Designing a Minibinder for a POTRA Domain-Containing Protein

The target is a POTRA domain-containing protein from Tenacibaculum sp. SG-28, possibly just one domain of it. Its site offers a beta strand with backbone available for pairing and, alongside it, a helix bearing both hydrophobic and acidic residues.

Target sequence: MRLFKNIGITTLLFLISSLLSAQEYNLKLSAKDNLDRQVLKSITHKNKFKTETALLLEFEKIEAILKRKGYFNYQYTTTKNRNTFTYKFTLQKKQT

Starting binder, 63 residues: MSKKARLEILVEIINEILRNMPDVSITAEVDEDGTTITITANGGGDSSRIERAVFELIDEVLD

This is the structural model for those sequences.
């Protein structure tokens, strides 16, 4: 009867696999400088997305927040690996 | 032709187009395995919008 109890587990695993087949995009922010990392941590943003376009649009919102905080001359490197986008920032001095 | 080889050709074409755009400081590259795309950009509203178009084009052409 262990085999029949495994039908419920198999059904659950199938459902989980279907969720994993629905692609999920991940957004990550990083910086080399500790102060820059603290600024980035202060920004509330979404981390997981159903589409790449939704992730890219969220990044544009993150940029708007940085500009509102006074950071206008920052640089960043975007690395896309599979469905994970990592933005590595170098924030310049805050402008007032 | 492999997906990696197609991606490398596409990135080369994209970089040529970006080089011909005024005030663009965006450069794309692909790693040796063809699994990681890296774009280096200066901050600014237009840079991220151009970057979005680049990633969307890559997905459209290769998928």
């Amino acid at each position: 009867m262990r085999l029949f109890k495994n039908i419920g587990i198999t059904t659950l695993l199938f459902l989980i696999s279907s969720l994993l087949s629905a692609q999920e995009y991940n957004l990550k922010l990083s910086a080399k400088d500790n102060l820059d990392r603290q600024v980035l941590k202060s920004i509330t943003h979404k981390n997981k997305f159903k589409t790449e376009t939704a992730l890219l649009l969220e990044f544009e919102k993150i940029e708007a927040i940085l500009k509102r905080k006074g950071y206008f001359n920052y640089q960043y490197t975007t690395t896309k690996n599979r469905n994970t986008f990592t933005y590595k920032f170098t924030l310049q001095k805050k402008q007032t | 032709m492999s997906k990696k080889a197609r991606l490398e050709i596409l990135v080369e074409i994209i970089n040529e187009i970006l080089r011909n755009m005024p005030d663009v400081s965006i450069t794309a590259e692909v790693d040796e395995d063809g699994t990681t795309i890296t774009i280096t950009a200066n901050g600014g509203g237009d840079s991220s919008r151009i970057e979005r178009a680049v990633f969307e084009l890559i997905d459209e052409v290769l998928d």

All structures here, and all judgments of whether binding rises, falls or holds, are computed rather than measured.

Initially, the binder's second strand pairs with the target: Ile37, Ile39, Ala41 and the adjoining Gly43 make backbone hydrogen bonds to target Lys80, Thr78, Tyr76 and Tyr74, respectively. The binder's second helix adds side-chain contacts. Each mutant is compared with its parent, the best design so far, and residues belong to the binder unless labelled as the target's.

Threonine 27 to arginine, isoleucine 37 to lysine and serine 48 to arginine versus the parent: a large predicted advantage to the parent. No reliable complex emerges. Ser48 sits against target Phe59 and hydrogen-bonds to target Glu63, where arginine may be too bulky.

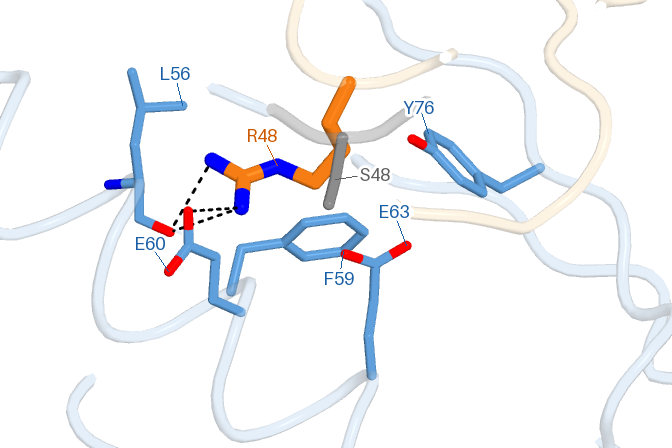
Serine 48 (gray) to arginine (orange), with target Phe59, Glu60 and Glu63 in blue. Each close-up shows one of several predicted models, with close polar atoms joined by dashes; the discussion ignores those that don't recur across predictions.

With isoleucine 37 to phenylalanine, asparagine 42 to serine and glutamate 51 to tyrosine, predicted binding weakens sharply. The parent's Asn42 and Glu51 hydrogen-bond to target Gln75 and Thr78. Those bonds may suffer, but the mutant's placement is too uncertain to tell.

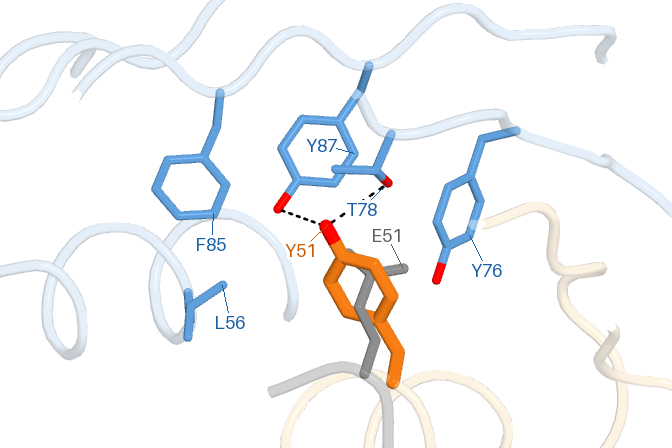
Glutamate 51 to tyrosine, with target Tyr76, Thr78 and Tyr87.

The mutant combining threonine 35 to asparagine, threonine 38 to isoleucine and arginine 52 to methionine is predicted to bind better, and becomes the parent. Ile38 now rests against target Thr79, while Asn35 makes no lasting contact. Arg52 had formed a salt bridge with target Glu60; Met52 gives that up, stays against target Leu56 and reaches target Glu52 and Phe85. A flexible, nonpolar chain plausibly suits this largely hydrophobic patch, though credit cannot be divided among the substitutions. The gain comes despite losing Ile37's backbone bond to target Lys80.

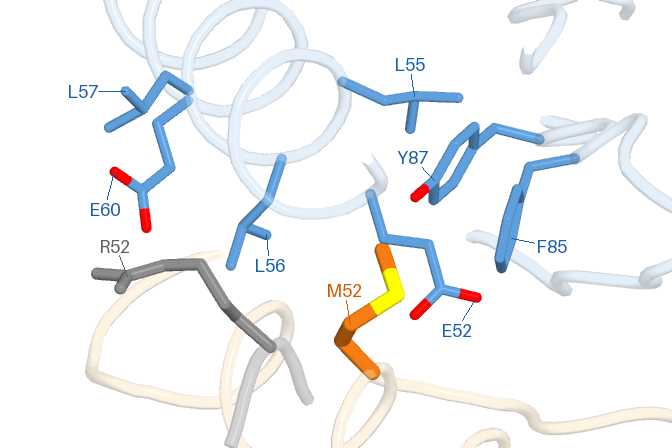
Arginine 52 to methionine, with target Glu52, Leu56, Glu60 and Phe85.

Set against the parent, isoleucine 37 to lysine, alanine 41 to aspartate and glycine 43 to proline have the predicted advantage and are carried forward. The strand pairing slips by one residue: target Thr78 and Tyr76 now bond to the backbones of Ile38 and Thr40 instead of positions 39 and 41. Lys37 lies along target Thr77 and Thr79, Asp41 only grazes the target, and Pro43 nestles against target Tyr74 and Tyr76. Proline cannot donate a backbone hydrogen bond, and aspartate is a poor strand former, so both may discourage the old pairing. Proline's ring also suits aromatic neighbors.

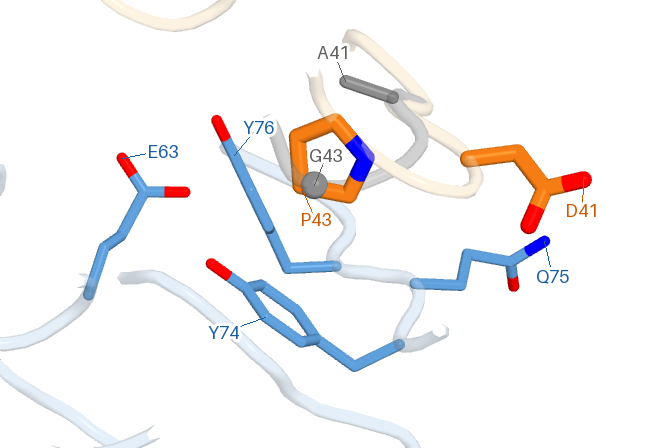
Glycine 43 to proline and alanine 41 to aspartate, with target Tyr74, Gln75 and Tyr76.

With aspartate 41 to alanine, proline 43 to glycine and glutamate 51 to glutamine, modelled binding falls steeply. The strand adopts yet another alignment, pairing Ala41 with target Thr78 and Gly43 with target Tyr76. Gln51 keeps a hydrogen bond to target Thr78, but Lys37 and Ile39 lose their packing. Backbone pairing alone is apparently not enough.

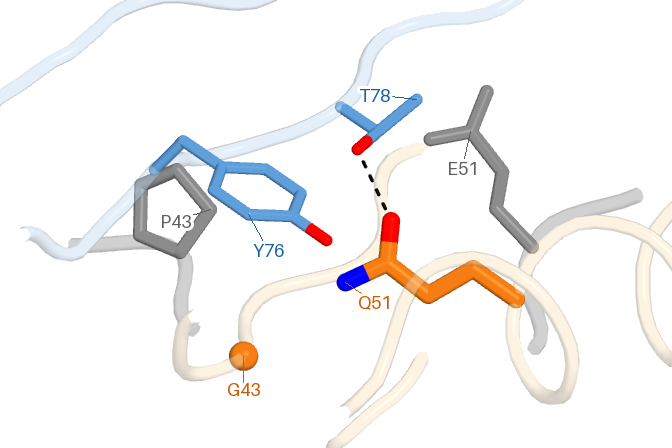
Proline 43 to glycine and glutamate 51 to glutamine near target Tyr76 and Thr78, with the parent laid onto the new pose.

The mutant with isoleucine 39 to valine, threonine 40 to glycine and serine 48 to aspartate is expected to bind far worse. It cannot be placed reliably. Glycine removes a side chain that touched target Tyr76 and may loosen the strand, while aspartate could repel target Glu60, Ser48's current hydrogen-bond partner.

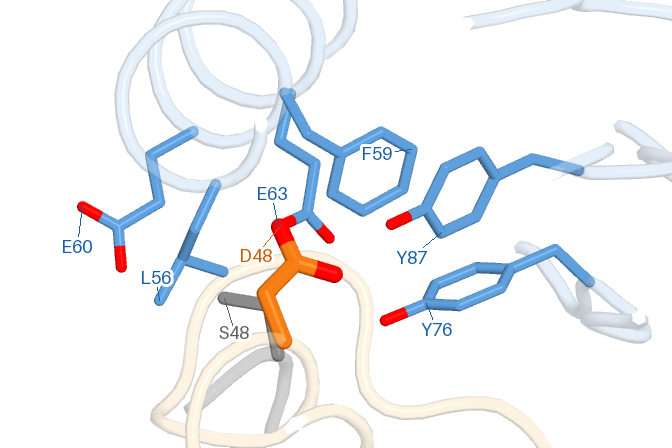
Serine 48 to aspartate, overlaid on the parent's pose, with target Phe59, Glu60 and Glu63.

Isoleucine 38 to valine, threonine 40 to valine and glutamate 51 to glutamine versus the parent: the predicted advantage goes to the mutant, which becomes the new parent. Both valines preserve the backbone bonds, and Val40 still touches target Tyr76. Gln51 stays against target Thr78 but lacks Glu51's hydrogen bonds to target Tyr76 and Thr78. The contacts do not explain the gain; valine's preference for strands, or less negative charge near an acidic helix, may contribute. Gln51 also appeared in a losing mutant, so its companions matter.

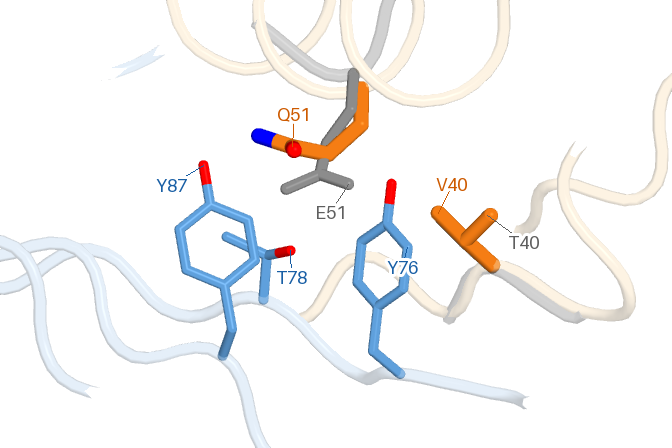
Glutamate 51 to glutamine and threonine 40 to valine, with target Tyr76, Thr78 and Tyr87.

With glutamate 12 to lysine, serine 47 to threonine and alanine 53 to isoleucine, computed binding weakens greatly. No dependable complex results, and the contacts offer no explanation: Ser47 merely brushes target Tyr76, and the other two have no consistent target partner.

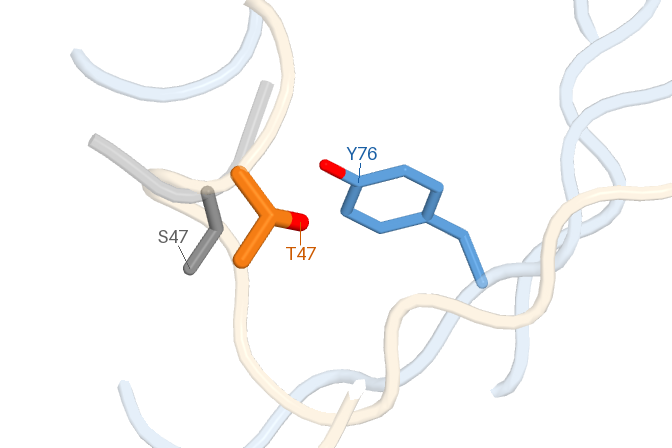
Serine 47 to threonine, beside target Tyr76.

The mutant carrying isoleucine 13 to glutamate, serine 48 to arginine and methionine 52 to arginine is predicted to bind much worse. Its position is unresolved. The arginines may crowd target Phe59 and sacrifice Met52's contact with target Phe85, while a charge at 13, away from the interface, could disturb the binder's fold.

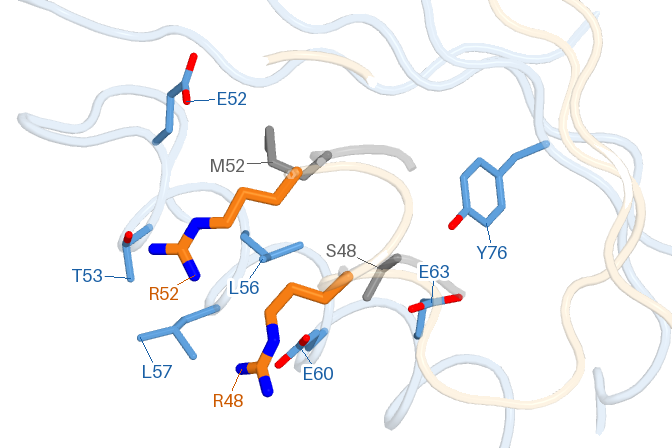
Serine 48 and methionine 52 to arginine, overlaid on the parent's pose, with target Leu56, Glu60 and Glu63.

Against glutamine 51 to serine, methionine 52 to phenylalanine and phenylalanine 55 to serine, the parent holds a large predicted advantage. No clear binding mode appears. Phe55 covers target Thr78, Thr79, Lys80 and Phe85, an area serine cannot span, and a rigid ring at 52 may fit less readily than methionine.

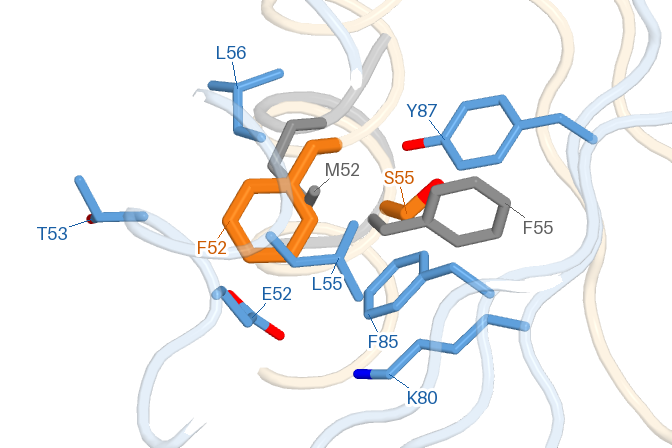
Methionine 52 to phenylalanine and phenylalanine 55 to serine, overlaid on the parent's pose, with target Leu56, Lys80 and Phe85.

With lysine 37 to tyrosine, asparagine 42 to glutamine and arginine 49 to glutamine, expected binding drops sharply. The mutant's contacts are uncertain, but neutral glutamine cannot reproduce Arg49's salt bridge to target Glu60. Lengthening Asn42 may also upset its fit against target Asn73 and its backbone bond to target Tyr74.

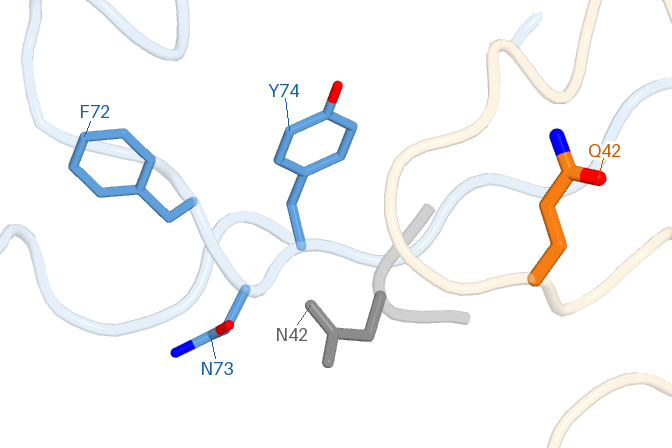
Asparagine 42 to glutamine, overlaid on the parent's pose, with target Phe72, Asn73 and Tyr74.

The mutant reverting lysine 37 to isoleucine, proline 43 to glycine and methionine 52 to arginine is predicted to bind far worse. Ile37 touches target Thr79 but not target Thr77. Gly43 replaces Asn42 as the backbone partner of target Tyr74, and proline's aromatic packing disappears. Arg52 regains its salt bridge to target Glu60 but leaves target Phe85. The recovered polar contacts seem a poor exchange for the lost packing.

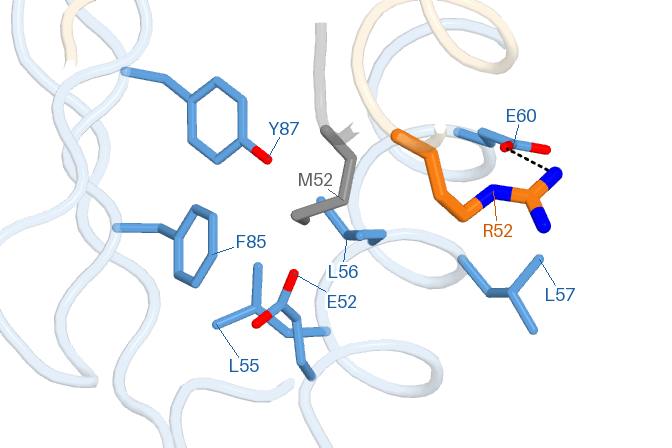
Methionine 52 to arginine, with target Leu56, Glu60 and Phe85.

Proline 43 to isoleucine, glutamine 51 to leucine and methionine 52 to leucine versus the parent: the prediction strongly favors the parent. No trustworthy arrangement is found. Hydrophobicity alone seems insufficient, perhaps because shape matters where Pro43 meets the target's tyrosines and Met52 reaches target Phe85.

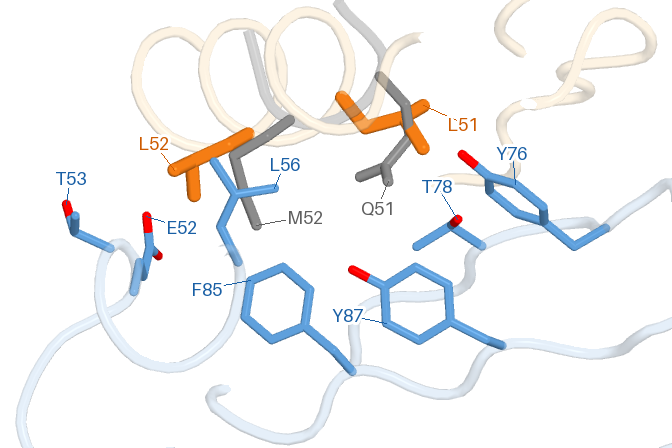
Methionine 52 and glutamine 51 to leucine, with target Leu56, Thr78 and Phe85.

With asparagine 42 to lysine, proline 43 to isoleucine and arginine 49 to isoleucine, modelled binding is much weaker. The complex is poorly defined. These substitutions may undermine both the loop's hold on target Asn73, Tyr74 and Tyr76 and the helix's attraction to target Glu60.

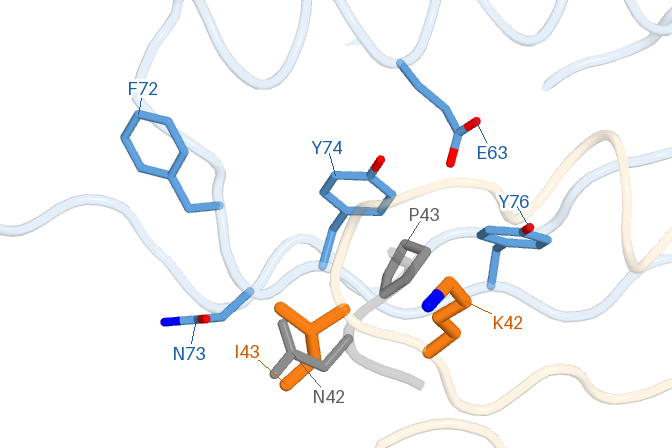
Proline 43 to isoleucine and asparagine 42 to lysine, with target Asn73, Tyr74 and Tyr76.

The mutant with lysine 37 to leucine, serine 48 to tryptophan and phenylalanine 55 to methionine is computed to bind far worse. It finds no convincing placement. Tryptophan probably overfills the space beside target Phe59, and methionine lacks the broad ring that Phe55 sets against target Phe85.

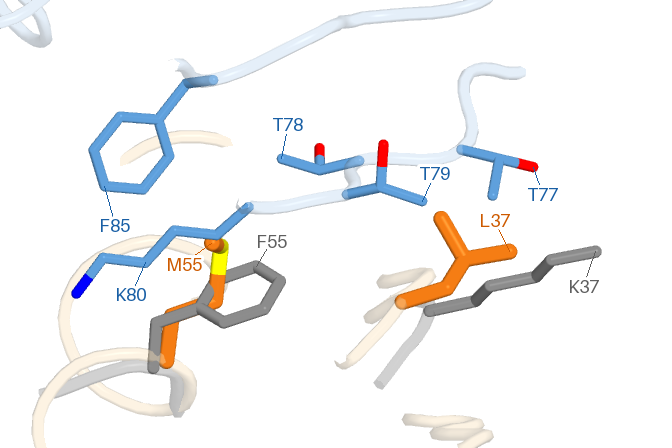
Phenylalanine 55 to methionine and lysine 37 to leucine, overlaid on the parent's pose, with target Thr77, Thr79 and Phe85.

Against lysine 37 to leucine, aspartate 41 to asparagine and arginine 49 to histidine, the parent has a wide predicted lead. The new geometry is uncertain. Branched leucine may lie less well along target Thr77 and Thr79, and histidine, shorter and mostly neutral, is unlikely to preserve the salt bridge to target Glu60.

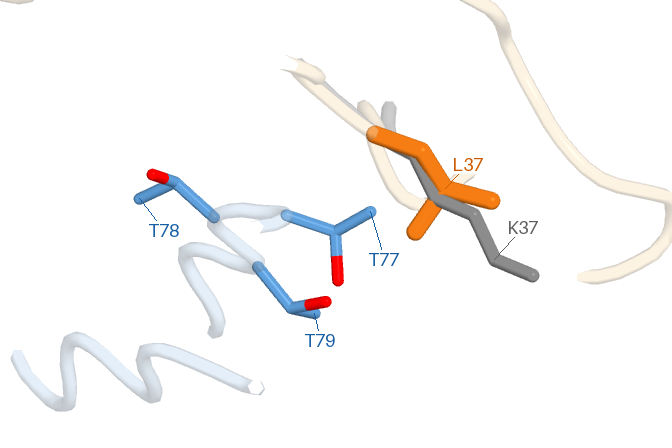
Lysine 37 to leucine, with target Thr77, Thr78 and Thr79.

The best design overall is the seventh mutant, which carries Asn35, Lys37, Val38, Val40, Asp41, Pro43, Gln51 and Met52. It is predicted to bind far better than the start, with a confidently modelled interface.

Final sequence: MSKKARLEILVEIINEILRNMPDVSITAEVDEDGNTKVIVDNPGGDSSRIQMAVFELIDEVLD

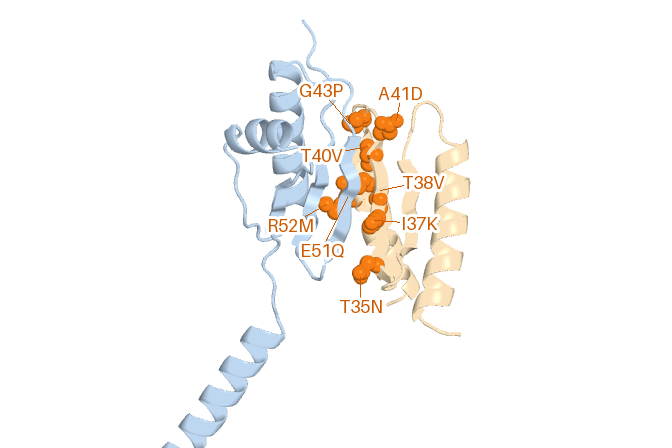
The final complex, with the target in pale blue, the binder in pale orange and side chains that differ from the start as orange spheres.

What this target wants must be inferred from grouped substitutions, since none is tested alone. The predictions favor backbone pairing of binder positions 38, 40 and 42 with target Thr78, Tyr76 and Tyr74. That alignment goes with strand-forming valines at 38 and 40, a long lysine at 37, asparagine at 42 and proline at 43 against the target's tyrosines. On the binder's helix, they favor a small serine at 48, arginine at 49 for target Glu60, neutral glutamine at 51, and flexible Met52 with aromatic Phe55 around target Phe85. They disfavor combinations that put bulk or charge at 48, place glycine at 40, remove the positive charge at 49, or replace Pro43, Met52 or Phe55, even with other hydrophobic residues.